The target was the PTS system lactose-specific EIIA component from Bacillota: MSQNISMEQIFTIIGLAGDAKSGFYQAFELIKNNEYEEAEKLIKEANETLTQAHRIQTELITLEAQGNKSEVGVILIHAQDHLMNAILTKELINHMISMQKQINELKK

The starting binder was this nanobody, numbered sequentially along its chain: QLQLVESGGGLVQAGGSLRLSCTASGSWNVMGWFRQGPGKEREFVAVIIASDGFTYYVDSVKGRFTISRDNAKNTLYLQMNSLKSEDTAVYYCAAVAAVGRRNLYWGKGTRVTVSS

Folding the sequences together gives this model.
Amino acid sequence: MSQNISMEQIFTIIGLAGDAKSGFYQAFELIKNNEYEEAEKLIKEANETLTQAHRIQTELITLEAQGNKSEVGVILIHAQDHLMNAILTKELINHMISMQKQINELKK
Amino acid sequence: QLQLVESGGGLVQAGGSLRLSCTASGSWNVMGWFRQGPGKEREFVAVIIASDGFTYYVDSVKGRFTISRDNAKNTLYLQMNSLKSEDTAVYYCAAVAAVGRRNLYWGKGTRVTVSS
Repeated sequence: MSQNISMEQIFTIIGLAGDAKSGFYQAFELIKNNEYEEAEKLIKEANETLTQAHRIQTELITLEAQGNKSEVGVILIHAQDHLMNAILTKELINHMISMQKQINELKK
Repeated sequence: QLQLVESGGGLVQAGGSLRLSCTASGSWNVMGWFRQGPGKEREFVAVIIASDGFTYYVDSVKGRFTISRDNAKNTLYLQMNSLKSEDTAVYYCAAVAAVGRRNLYWGKGTRVTVSS
């Protein structure tokens, strides 16, 4: 198993984490405009994307635990930051969406 | 589908410089360079992340190579200075698309030959 394969997976984690984060932000904007069905679709897609990123991270951690050395330790740490940031965004956006729905109802 | 087109390869003397370009057909979240030398596996060279501008280099090229981008042209650059014979390789541009299929996409490569 080559180091270049591990770096390709790290690229993918960063890309997927960024896409998921963007999806959660866009979903919140849709909720603000009472576009709930479209927002739910984006949330579902963002969650699937985040799950894919997490699976790749798990594979890389498993390979390292099995003694496969990686020369990209710093970039893996940075990819972890992107993934954790996307996970935090998911949690915060869920709360914000709940509050926004209450605001939307009060404005009716 | 994201398309990546590399250019800028060629023959250069040791100690010389080249600048590689990679033009992307669409938006990307992460982009970078890999290379494959004669008889070797493809190895990572450099990466740039769209969201925060983070760059990272393999140790063997730090201080000699600089990755950069021109967002108006949707083009990634690799400035290669102080070239060594060990830098001889086919250089591949790689990217993860921002939309659509989120696979890792590869260019066809551009050949760099560093003569002693």

Every structure and every change in binding here came from computation, not measurement.

## Candidate 1

We began with I49→F, at a binder isoleucine that rested against target I14. Predicted binding was impaired, and no reliable pose emerged. Perhaps the rigid ring fitted this spot less easily than the smaller isoleucine.

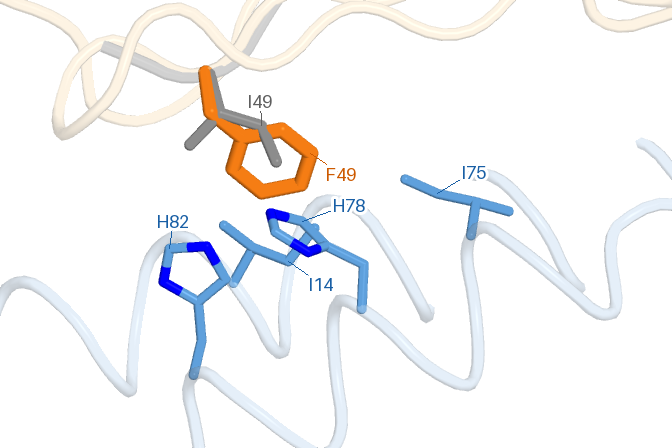
I49→F laid onto the baseline's pose near target I14, H78 and H82, with the old side chain gray, the new one orange and target residues blue. Each close-up shows one of several predicted models, with close polar atoms joined by dashes; some don't hold up in repeat predictions, and the text doesn't count them.

## Candidate 2

Next came V30→W, G32→V and F54→T. The valine had leaned on target F11, the glycine had grazed it, and the phenylalanine had covered target I75 and H78. With these in place, the nanobody was predicted to bind far worse. It could not be placed convincingly; crowding around target F11 and losing an aromatic contact were both plausible causes.

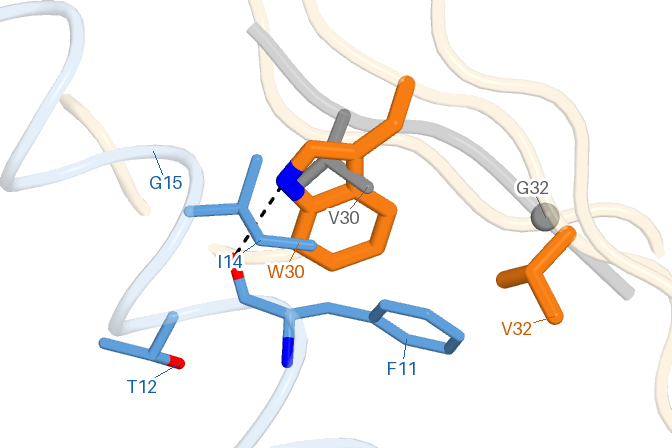
V30→W and G32→V beside target F11, T12, I14 and G15.

## Candidate 3

This candidate combined N29→E, V30→L and M31→A. The asparagine had hydrogen-bonded to the backbone of target G15, while the valine and, faintly, the methionine met target F11. Together they left predicted binding about where it was, so the baseline stayed.

The leucine reached target I14 as well as F11, and binder Y56 gained a hydrogen bond to the backbone of target E71, but the bonds to target G15 and H78 disappeared. Gains and losses may have cancelled.

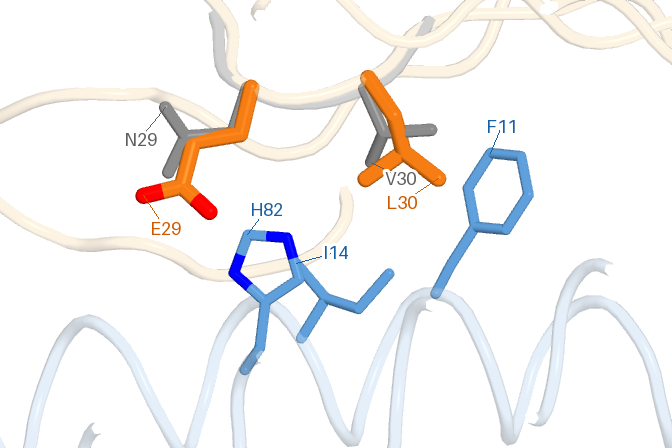
V30→L and N29→E near target F11, I14 and H82, with the old binder laid onto the new pose.

## Candidate 4

V30→K, D52→Y and Y56→M replaced a valine on target F11, an aspartate hydrogen-bonded to target H78 and H82, and a tyrosine against target V74 and I75. Swapping them in left a far weaker predicted binder, without a trustworthy pose. Burying a charge or removing the histidines' partner could each have been costly.

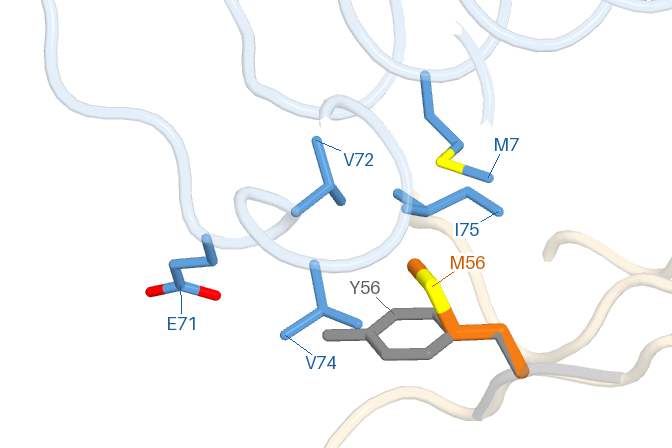
Y56→M laid onto the baseline's pose, near target M7, V74 and I75.

## Candidate 5

The single substitution V47→M changed another of the binder's contacts with target F11. Modelling suggested that it greatly enhanced recognition, and this became the baseline.

The methionine still lay against that ring, but its surroundings shifted. Binder N29, Y56 and A94 picked up target G18, M7 and F11, respectively, while some contacts went, including binder D52's bond to target H82. The longer, flexible side chain probably let the hydrophobic surfaces settle together better.

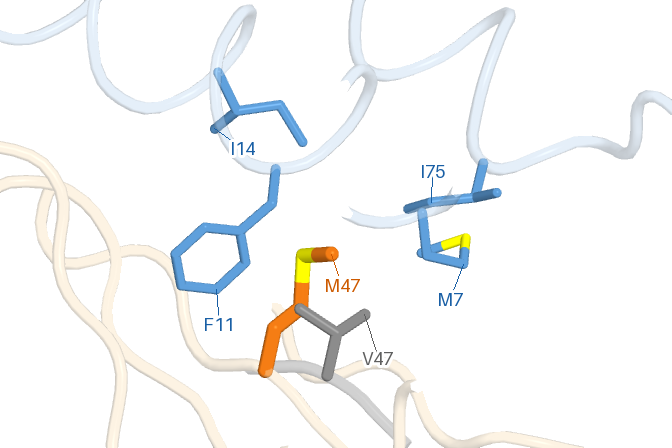
V47→M among target M7, F11, I14 and I75.

## Candidate 6

Then came N29→S, I49→E and L104→I. In this baseline, the asparagine touched target G15 and G18 and hydrogen-bonded to D19; the isoleucine met target I14 and H82, and the leucine met target F11. The computed result was a gain in binding, and all three were carried forward.

The serine bonded to the backbone of target G15. The glutamate kept contact with target I14 while hydrogen-bonding to H78 and H82, and binder I104 touched target E8 and F11. Glutamate's nonpolar stem and polar tip seemed suited to that mixed patch, though its contribution was not isolated.

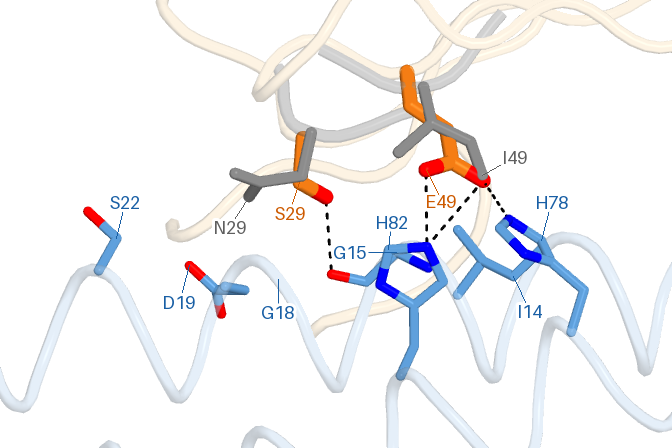
N29→S and I49→E with target I14, G15, G18, H78 and H82.

## Candidate 7

Consider V30→R, Y56→W and A95→R. The valine had nestled against target F11, I14 and G15, the tyrosine against target M7 and I75, and the alanine had brushed target F11. Binding was predicted to be severely impaired. No dependable pose remained, but long, charged arginines were likely poor company for this hydrophobic patch.

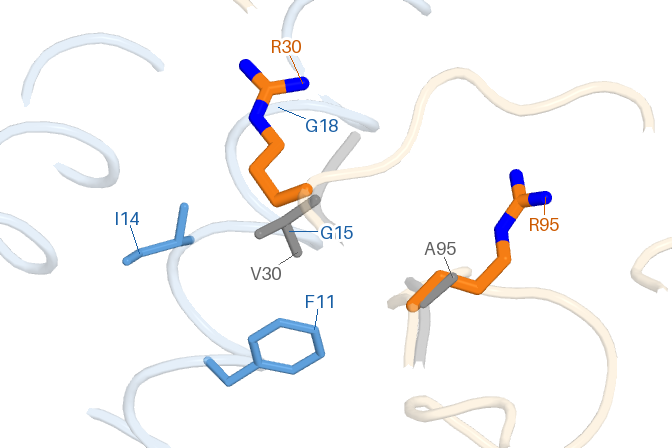
V30→R and A95→R near target F11, I14, G15 and G18.

## Candidate 8

M31→A, A98→H and V99→G altered a methionine skimming target F11, an alanine against target D19, and a valine with no lasting contact. With these in place, the nanobody was expected to bind better, and it became the baseline.

Binder A31 remained peripheral, H98 stayed against target D19, and the backbone of binder G99 hydrogen-bonded to that aspartate. Binder R102 also gained contacts with target L16 and E48 and a bond to the backbone of target E45. Glycine may have freed the loop to adopt a better shape, although the three substitutions shared the result.

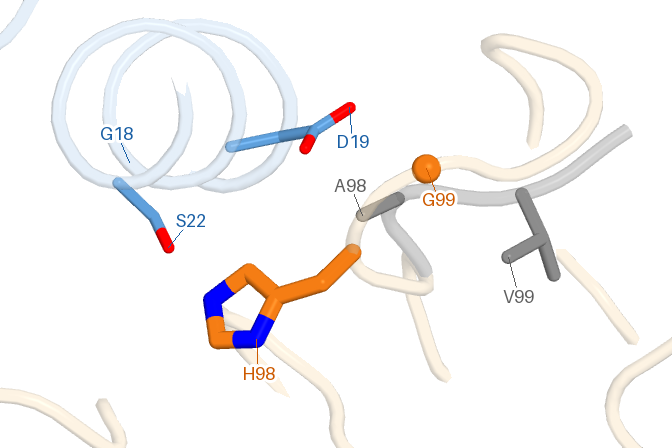
A98→H and V99→G beside target G18, D19 and S22.

## Candidate 9

G32→M put a side chain where the binder had only grazed target F11. Basically, it pushed predicted binding sharply downward. The methionine did reach the ring, but binder V30 and F34 lost their hold on it. The space left by glycine apparently mattered: filling it made a contact at the neighbours' expense.

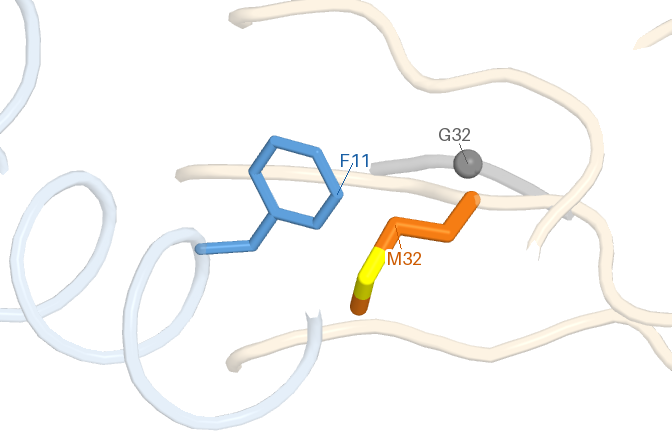
G32→M next to target F11.

## Candidate 10

A31→L, G100→I and N103→F changed residues that only brushed target F11, D19 and L16, respectively. The swap left a weaker binder in the predictions.

The leucine stayed marginal, the isoleucine met target E45, and the phenylalanine found no steady partner. Binder H98 traded packing against target D19 for a hydrogen bond. These contacts did not clearly explain the loss.

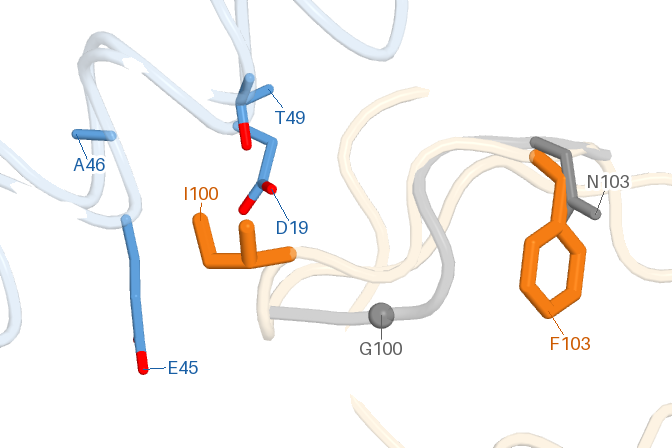
G100→I and N103→F near target D19, E45, A46 and T49.

## Candidate 11

Next were S29→L, G99→A and I104→L. The serine had bonded to target G15, the glycine's backbone to target D19, and the isoleucine had touched target E8 and F11. Our model suggested that the combination strongly hindered recognition.

Both hydrogen bonds vanished, and binder L104 kept only target E8. Binder L29 lay against target G15 and D19, while binder V30 slipped off target I14 and G15. Added bulk may have held the loops away from the helix.

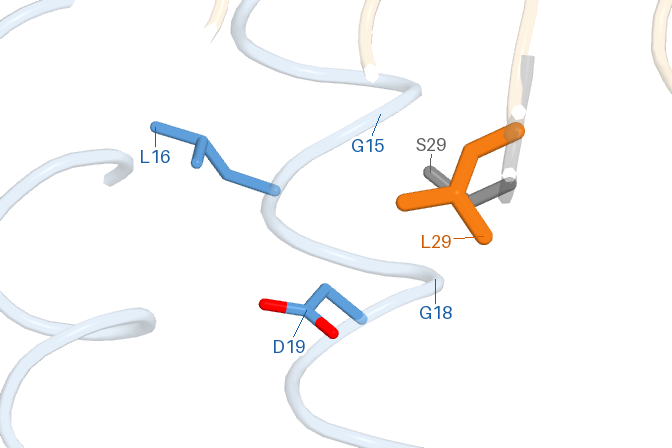
S29→L beside target G15, L16, G18 and D19.

## Candidate 12

M47→V, E49→L and H98→A replaced the methionine now touching target F11, I14 and I75, the glutamate bonded to target H78 and H82, and the histidine on target D19. For computed binding, the result was a large loss against the baseline. No credible pose was found. Undoing the helpful methionine probably contributed, and leucine's side chain could not supply glutamate's hydrogen bonds.

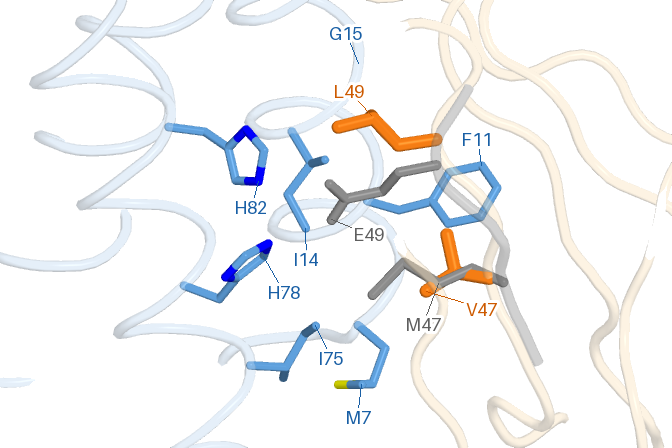
E49→L and M47→V among target F11, I14, I75, H78 and H82.

## Candidate 13

S29→E, V30→L and H98→A changed the serine over target G15 and G18, the valine on target F11, I14 and G15, and the histidine against target D19. Modelled binding was badly impaired.

The leucine kept the valine's partners, but the alanine scarcely reached target D19. The glutamate bonded to target S22 instead of G15 and sat near the like charge of target D19. Repulsion may have hurt here; candidate 3 had tolerated the same glutamate and leucine, but without that close approach or a serine to lose.

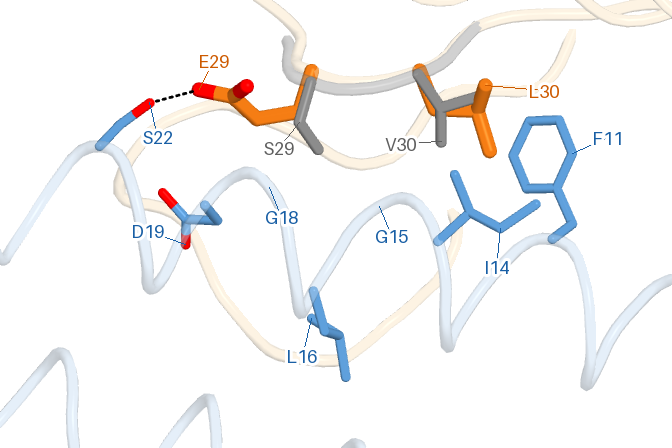
S29→E and V30→L with target F11, I14, G15, D19 and S22.

## Candidate 14

With S29→G, A94→D and G99→K, the old residues were the hydrogen-bonding partners of target G15 and D19, plus an alanine on target F11. The substitutions drove predicted binding steeply down.

Binder G29 made no stable contact, and binder D94 pressed a charge against target F11, probably an unfavorable burial. The lysine formed a salt bridge with target E45, but binder R102 lost its bond to that residue's backbone and its contact with target L16. The new bridge evidently could not compensate.

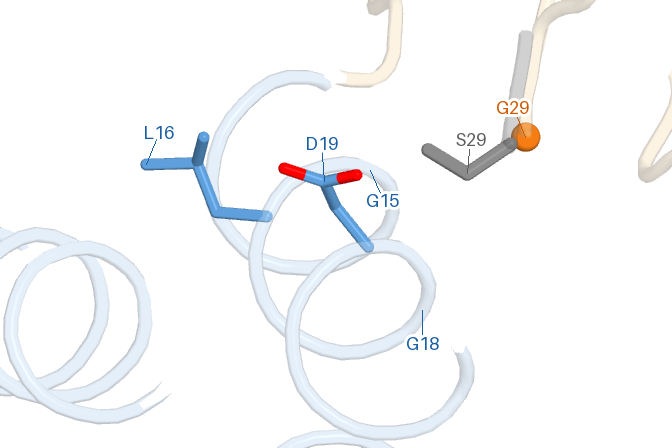
S29→G near target G15, L16, G18 and D19.

## Candidate 15

H98→N alone replaced the histidine resting on target D19. The nanobody was predicted to bind about equally well, and the baseline was kept. Asparagine only skimmed target G18, D19 and S22, suggesting that close packing by the histidine ring was dispensable.

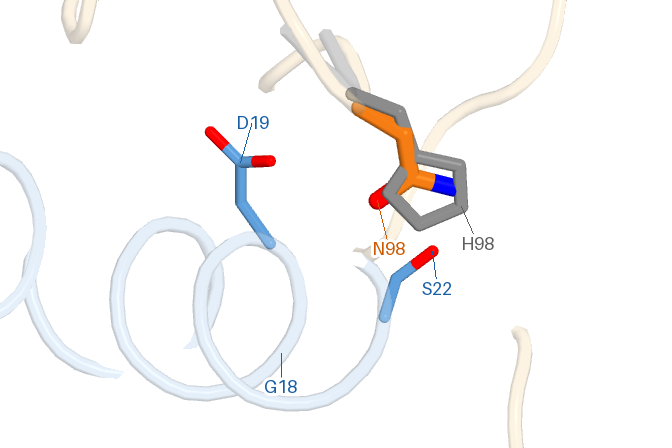
H98→N beside target G18, D19 and S22.

## Candidate 16

E49→F, F54→Y and H98→A changed the glutamate bonded to target H78 and H82, the phenylalanine on target I75 and H78, and the histidine on target D19. Swapping them in left a much weaker predicted binder.

Binder F49 kept the glutamate's packing partners without its hydrogen bonds, binder Y54 and M47 lost target I75, and the alanine hardly touched target D19. Lost polar bonds and looser packing probably both mattered.

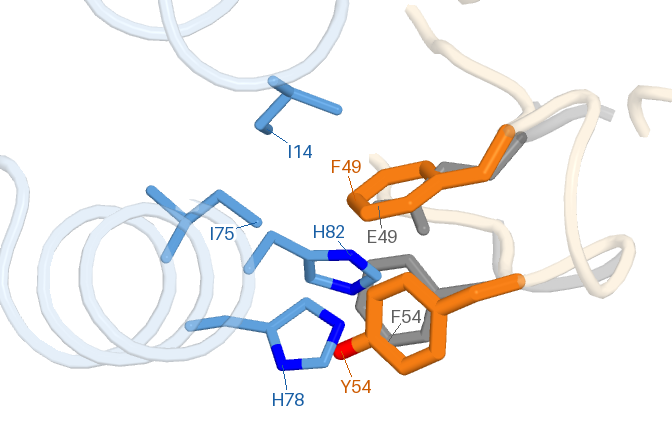
E49→F and F54→Y near target I14, I75, H78 and H82.

## What the predictions favored

The best design was candidate 8, predicted to bind far better than the start. It carried N29→S, M31→A, V47→M, I49→E, A98→H, V99→G and L104→I.

Its sequence was: QLQLVESGGGLVQAGGSLRLSCTASGSWSVAGWFRQGPGKEREFVAMIEASDGFTYYVDSVKGRFTISRDNAKNTLYLQMNSLKSEDTAVYYCAAVAHGGRRNIYWGKGTRVTVSS

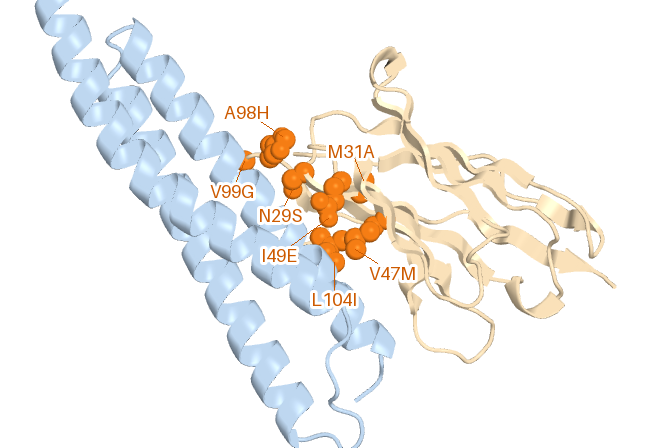
The whole final complex, with the target pale blue, the binder pale orange and side chains differing from the start as orange spheres.

So what did this target want? The predictions favored a hydrophobic cradle around target F11, built from binder V30, F34, M47, A94, V96 and I104, with G32 leaving room. Methionine at 47 was the only gain traced to a single substitution. Alongside, the binder's aromatic F54 and Y56 covered target I75.

Around that core, they favored well-placed polar groups: a small serine at binder position 29 for the backbone of target G15, glutamate at 49 for target H78 and H82, and glycine at 99 offering its backbone to target D19. Binder R42 and R102 formed salt bridges with target E8 and E48, respectively, while position 98 accepted histidine or asparagine.

They disfavored filling binder position 32 or putting phenylalanine at 49. Combined substitutions also argued, less directly, against charges or very bulky groups around target F11, an acid close to target D19, and trading established hydrogen bonds for extra bulk.